# Side-chain swaps in a minibinder against a bacterial four helix bundle protein

The target was a bacterial four helix bundle protein. Its site was a largely helical surface, with aromatic and aliphatic side chains lying among acidic and basic ones.

Target sequence: MMITQNANVKSQNMNLNPKTDLRYRSYLFSIEVIKFINTLPDKKVYWVIVDQLLRCATSIGANIVEAKSASSRKDFIKFYEIALKSANETKYWLALLRDATEADKSRIAVLLNEVEEISKMLGSSVITLKNKKF

Starting minibinder, 91 residues: MSKIEREVKQIESLLEVLDLIESGAALSEIRSQSGKIAEVKRTSDPNSKTFNAGNVATLVGQAGDLGDKEAATAIKIVLERKLKRLREALA

All structures and binding effects described here were predicted by computation, and none was measured experimentally. Each trial applied several swaps to the best design so far, called the reference, and was compared with it. Swaps always denote binder residues.

## Binder helix 3 and its surroundings

Trial 1 made I30S+K49R+T58I. Binder I30 had no stable target contact, K49 formed backbone hydrogen bonds with target Q52 and R55 and a salt bridge with target E89, and binder T58 rested on target A62 and V65. Taken as a set, the swaps appeared to disfavor predicted binding. The variant could not be placed reliably, leaving the cause open.

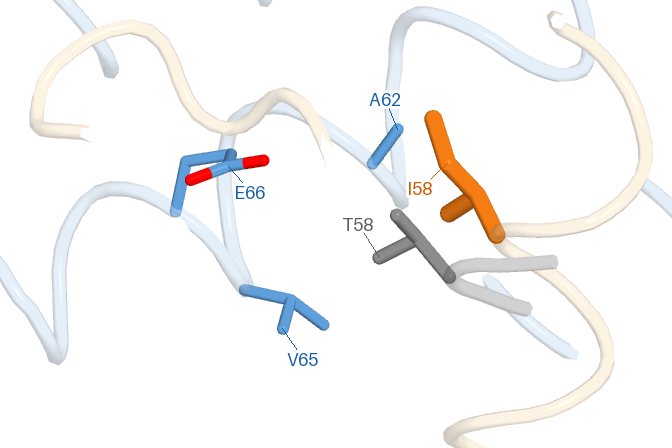
T58I overlaid on the reference pose near target A62, V65 and E66, with the old side chain gray, the new one orange and target residues blue. Only one of the repeated predictions is pictured each time, with dashes for its possible hydrogen bonds; the text follows the consensus of the predictions, so the two can differ.

Trial 2 made A38D+N55R. Binder A38 lacked a regular partner, while N55 hydrogen-bonded to target T58 and lay against it and A62. The outcome was a predicted loss of binding, with no dependable pose. Arginine may have been too long for the asparagine's place, although A38D could have contributed.

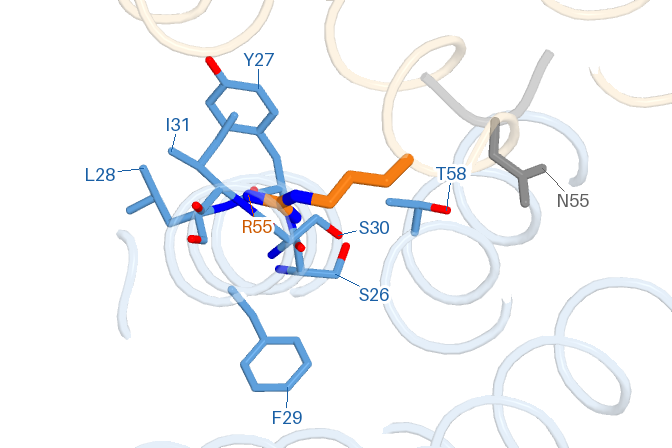
N55R overlaid on the reference pose, with target Y27, S30, I31 and T58.

Trial 3 made L59K+A63M+D65A. Binder L59 touched target Y27, S30 and T58, binder A63 met target Y27, and binder D65 paired with target R23. The variant was expected to bind less tightly than the reference. Its placement was uncertain, but a buried charge, crowding and a missing salt bridge were all plausible costs.

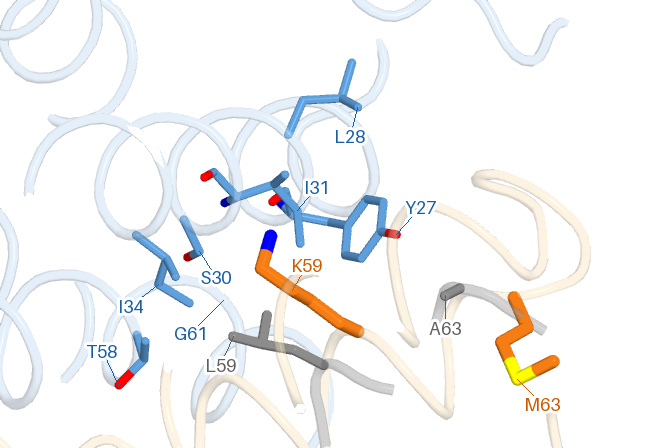
L59K+A63M overlaid on the reference pose, with target Y27, S30, I31 and T58.

Trial 4 made S48A+A63S+D68L. Of these positions, only A63 consistently touched the target, at Y27. In the model, the swaps rendered the binder less sticky toward the target. No clear pose emerged to explain this, and the starting design remained the reference.

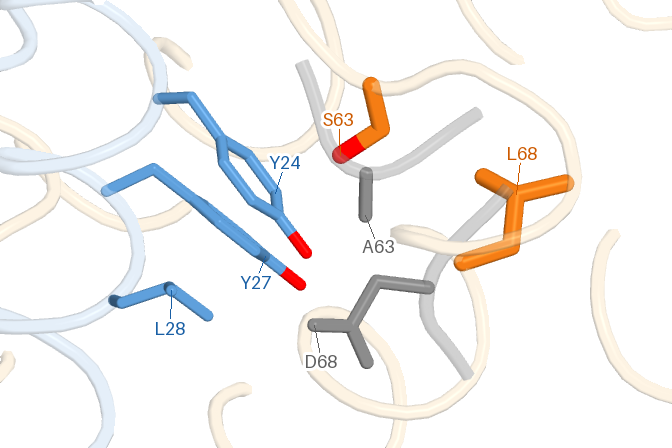
A63S+D68L overlaid on the reference pose, with target Y24, Y27 and L28.

## Binder helix 2 and the central contacts

Trial 5 made E29Q+K41R, at helix 2 positions with no persistent target contact. With both swaps included, the binder was predicted to outbind the reference. Binder Q29 remained unengaged, whereas R41 formed a salt bridge with target E66. Arginine's broad guanidinium group suits a carboxylate and may explain the gain, though the swaps were not separated. Both were carried forward into the new reference.

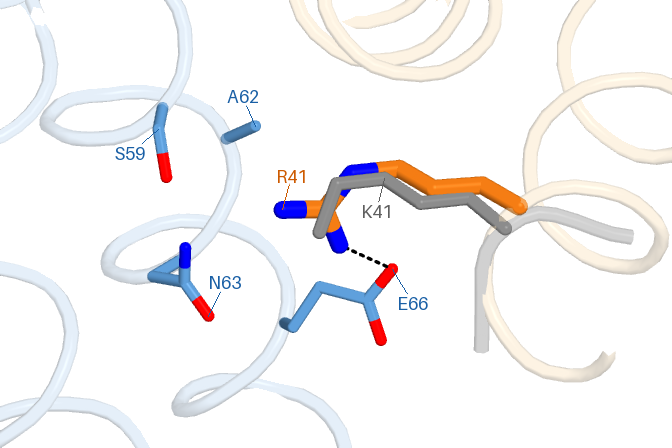
K41R with target S59, A62, N63 and E66.

Trial 6 made A38S+L59F+E88D. Binder A38 grazed target E66, binder L59 lay against target Y27 and T58, and binder E88 paired with target K44 while resting on target W47. Together, the swaps appeared to strongly disfavor predicted binding. The pose was unresolved; the phenyl ring may have crowded the interface, or the shorter aspartate may have fallen short of its partners.

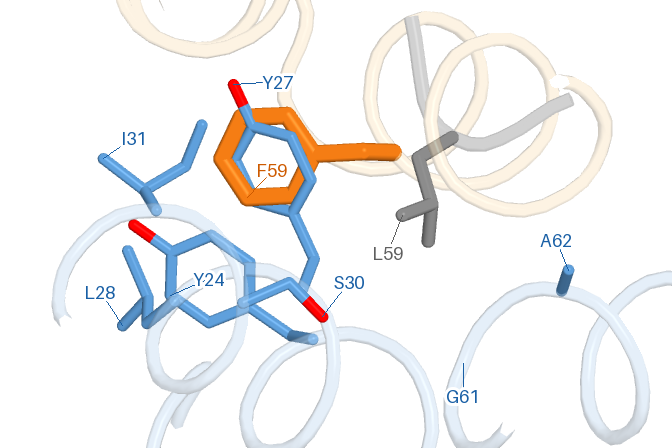
L59F overlaid on the reference pose, with target Y27, S30, I31 and A62.

Trial 7 made R42A+N55R. Binder R42 formed a salt bridge with target E66, and binder N55 sat against target T58 and A62. The outcome was a large predicted loss of binding, without a trustworthy pose. N55R had again accompanied a loss, suggesting limited room there, but removing the R42 charge could also have mattered.

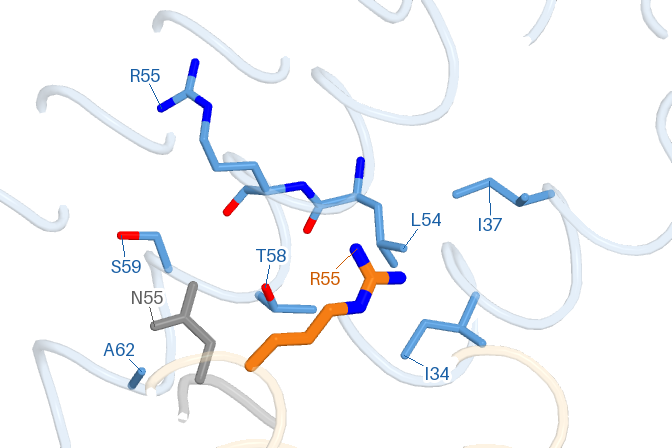
N55R overlaid on the reference pose, with target R55, T58, S59 and A62.

## The binder's loop before helix 3 and its charged flanks

Trial 8 made S48A+T50R in the loop. Binder S48 had no lasting contact, and T50 only brushed target R55. The variant was expected to bind far less tightly than the reference. It had no reliable placement, and the sparse original contacts did not explain so large an effect.

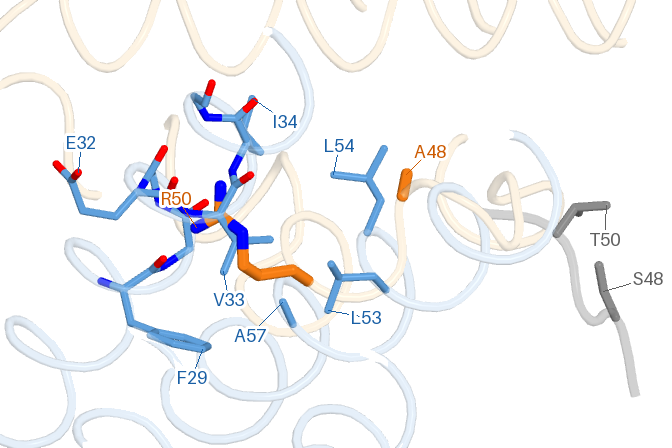
S48A+T50R overlaid on the reference pose, with target S30, I31, I34 and L54.

Trial 9 made R41K+R42A, replacing the arginines paired with target E66. As modelled, the swaps left the binder less sticky toward the target. New contacts could not be assigned. Lysine at binder position 41 had not held target E66 in the starting design, so the variant probably gave up that pairing altogether.

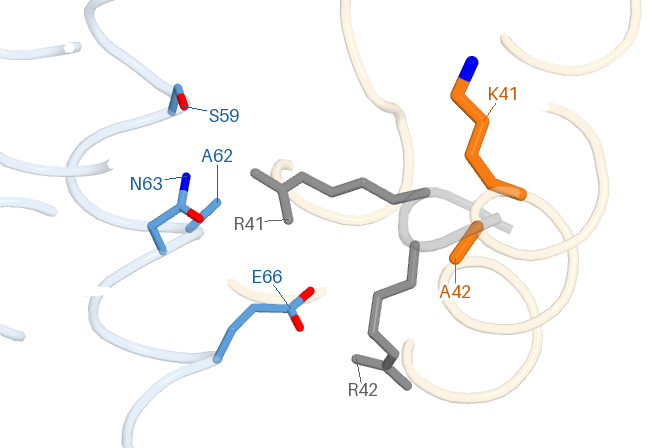
R41K+R42A overlaid on the reference pose, with target S59, A62, N63 and E66.

Trial 10 made R42A+V78A. Binder R42 paired with target E66, and binder V78, on helix 4, touched target L54. With these swaps included, the binder was predicted to underperform the reference by a wide margin. No settled pose was found. Truncation to alanine plausibly cost both charge pairing and hydrophobic contact.

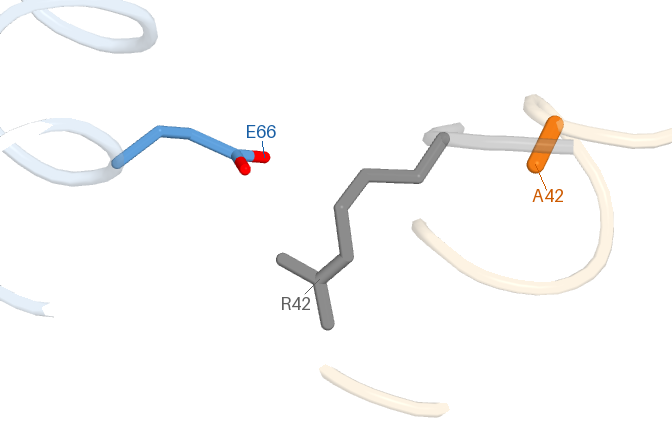
R42A overlaid on the reference pose, with target E66.

Trial 11 made T58K+E88V. Binder T58 lay against target A62 and V65, while binder E88 engaged target K44 and W47. Taken as a pair, the swaps appeared to strongly disfavor computed binding. The geometry was uncertain, but lysine may have suited the small nonpolar patch poorly, and valine could not preserve a salt bridge.

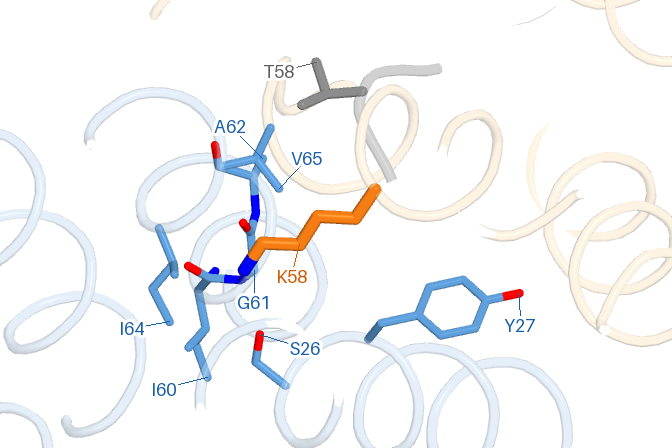
T58K overlaid on the reference pose, with target G61, A62 and V65.

Trial 12 made S48A+T50R+K82R. Binder S48 and the helix 4 residue K82 had no stable partners, and T50 grazed target R55. The outcome was a large predicted gain in binding, and all three swaps entered the reference.

Binder R82 formed a salt bridge with target D51. Binder A48 only brushed target R55, and binder R50 skimmed target V48, D51, Q52 and R55. The pose shifted, bringing binder L59 and A71 onto target I31 and binder N55 onto target S59. Binder N55 lost its hydrogen bond to target T58, while binder F51 and Q62 left target T58 and V65, respectively. Only K82R distinguished this variant from trial 8, so it made the difference in this background, probably by anchoring helix 4 to target D51. Whether the loop swaps helped alongside it was unknown.

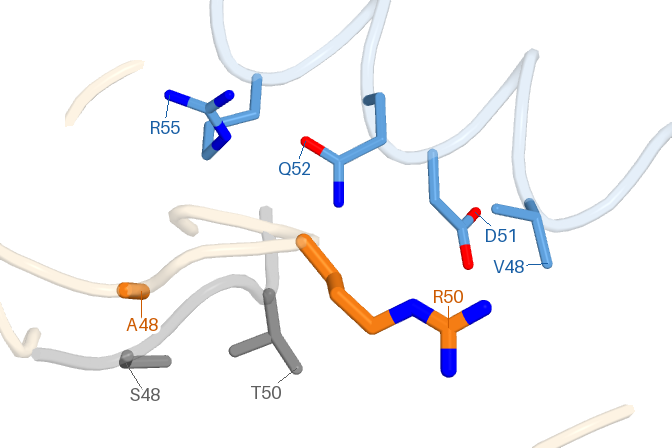
S48A+T50R with target V48, D51, Q52 and R55.

## The patch around target Y27

Trial 13 made K49R+L66F. Binder K49 formed backbone hydrogen bonds with target Q52 and R55, and binder L66 nestled against target L16, Y24 and Y27. The variant was expected to bind about as well as the reference, which was retained. Binder R49 kept the hydrogen bonds, and F66 kept the leucine's partners while also reaching target M14. The patch apparently accepted a larger hydrophobic group, but the added contact brought no evident net benefit.

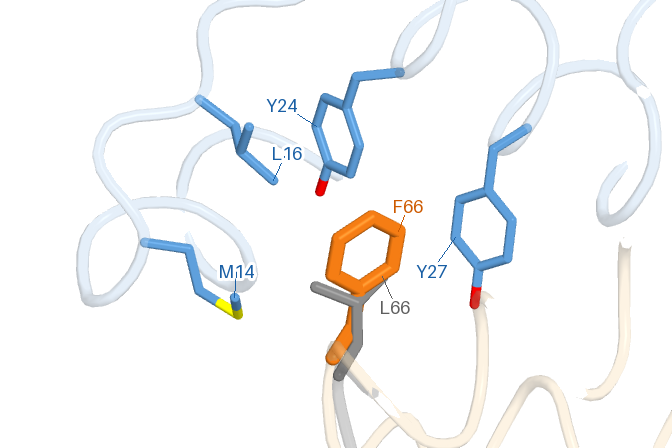
L66F with target M14, L16, Y24 and Y27.

Trial 14 made L59K+L66E. Binder L59 covered target Y27, S30 and I31, and binder L66 covered target L16, Y24 and Y27. In the prediction, the swaps made the binder much less sticky toward the target. No credible pose remained, probably because charged groups are costly to strip of water against a largely nonpolar surface.

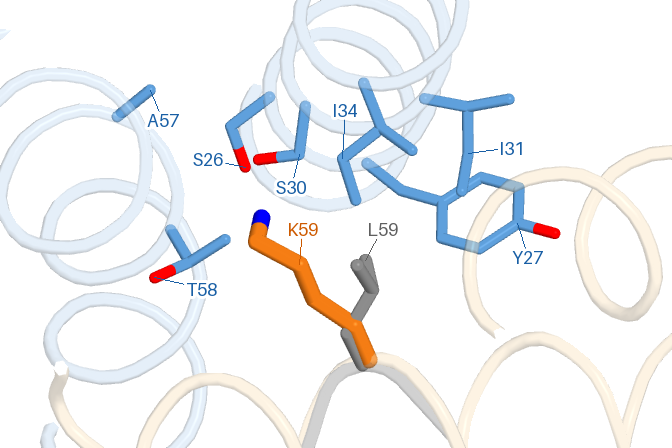
L59K overlaid on the reference pose, with target Y27, S30, I31 and I34.

## Binder helix 4 and the interface edges

Trial 15 made I77V+R82K. Binder I77 leaned on target N38, and binder R82 paired with target D51. With both swaps present, the binder was predicted to fall far behind the reference, and its position was poorly defined. This agreed with lysine being a poor substitute for arginine at position 82, although shortening I77 may have added to the loss.

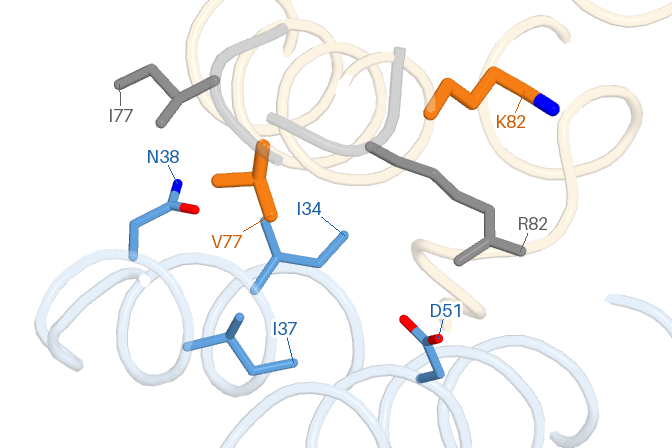
I77V+R82K overlaid on the reference pose, with target I34, I37, N38 and D51.

Trial 16 made R41E+D68S. Binder R41 paired with target E66, and the binder's loop residue D68 hydrogen-bonded to target Y27. Taken together, the swaps appeared to strongly disfavor modelled binding. No firm pose was available, but repulsion between glutamates and loss of the hydrogen bond were both reasonable explanations.

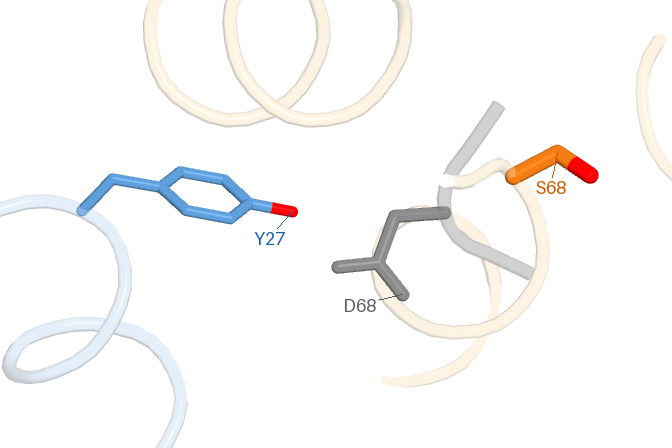
D68S overlaid on the reference pose, with target Y27.

Trial 17 made R41E+R85N. Binder R41 paired with target E66, while binder R85 lay on target W47 and formed a salt bridge with target D51. The outcome was a large loss of predicted binding. Binder E41 found no stable partner, and N85 made only a hydrogen bond to target D51. Binder K49 and R81 lost hydrogen bonds to target Q52 and N38, respectively, and binder N55 left target S59. Removing charge pairs on both flanks seemed to loosen the wider interface.

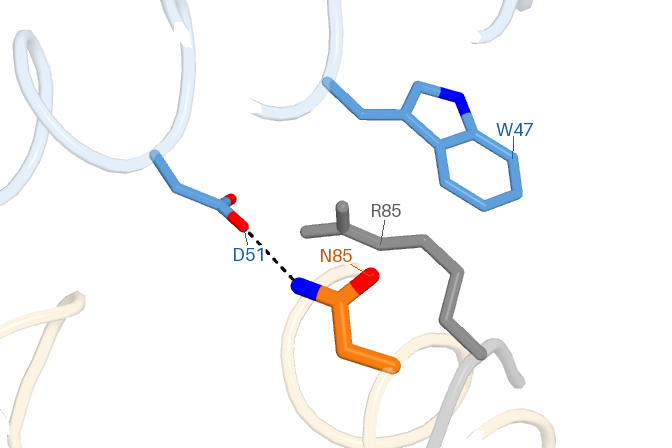
R85N with target W47 and D51.

Trial 18 made A63T+L66E+V78F. Binder A63 touched target Y27, binder L66 covered target L16, Y24 and Y27, and binder V78 met target I34. The variant was expected to bind less tightly than the reference. Binder T63 stayed on target Y27, but binder E66 disengaged and D68 lost its hydrogen bond to that tyrosine. Binder F78 met target I37 and L54 and made a backbone hydrogen bond with target N38, while binder R85 gained a salt bridge with target D42. These additions may have failed to offset the loss of the leucine's hydrophobic contacts.

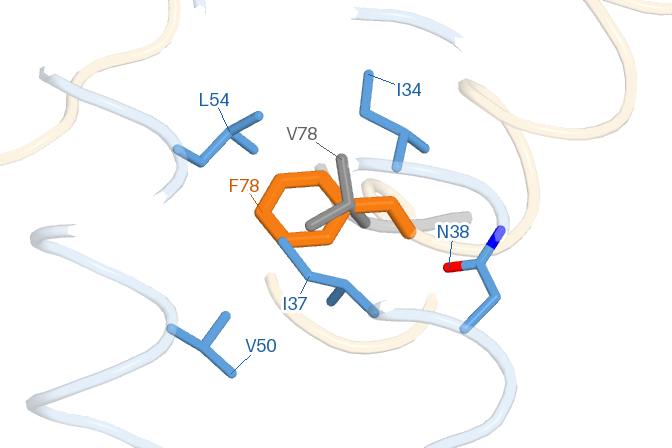
V78F with target I34, I37, N38, V50 and L54.

## The interface as a whole

The best design came from trial 12 and carried E29Q+K41R+S48A+T50R+K82R. It was predicted to bind far better than the start, with a confidently modelled interface.

Final sequence: MSKIEREVKQIESLLEVLDLIESGAALSQIRSQSGKIAEVRRTSDPNAKRFNAGNVATLVGQAGDLGDKEAATAIKIVLERRLKRLREALA

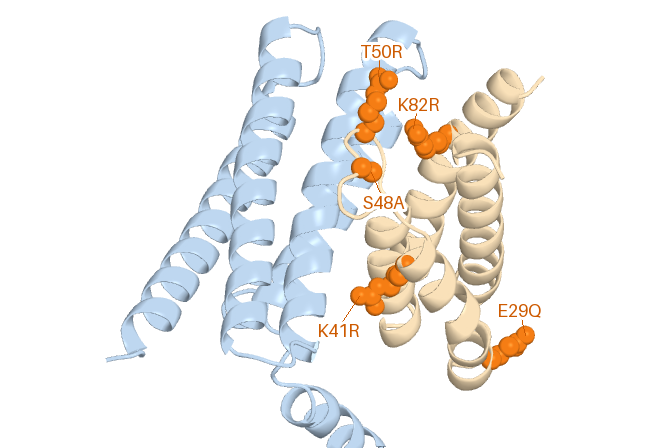
The final complex, with the target pale blue, the binder pale orange and side chains that differ from the start as orange spheres.

The predictions favored a hydrophobic center flanked by arginines facing the target's acids. The clearest evidence supported binder R82 opposite target D51. Combined swaps also supported binder R85 against target W47 and D51, binder R41 opposite target E66 and, in the earlier pose, binder R42 beside it.

In the center, the favored design placed binder L59 on target Y27 and I31, and binder L66 on target L16, Y24 and Y27, where phenylalanine also appeared acceptable. It kept compact side chains at binder N55, T58 and A63, aliphatic ones at I77 and V78, and a hydrogen-bond acceptor at D68. The predictions disfavored variants that put charges at binder positions 58, 59 or 66, arginine at 55, an acid at 41 or lysine at 82, although most of these swaps were examined only in combination.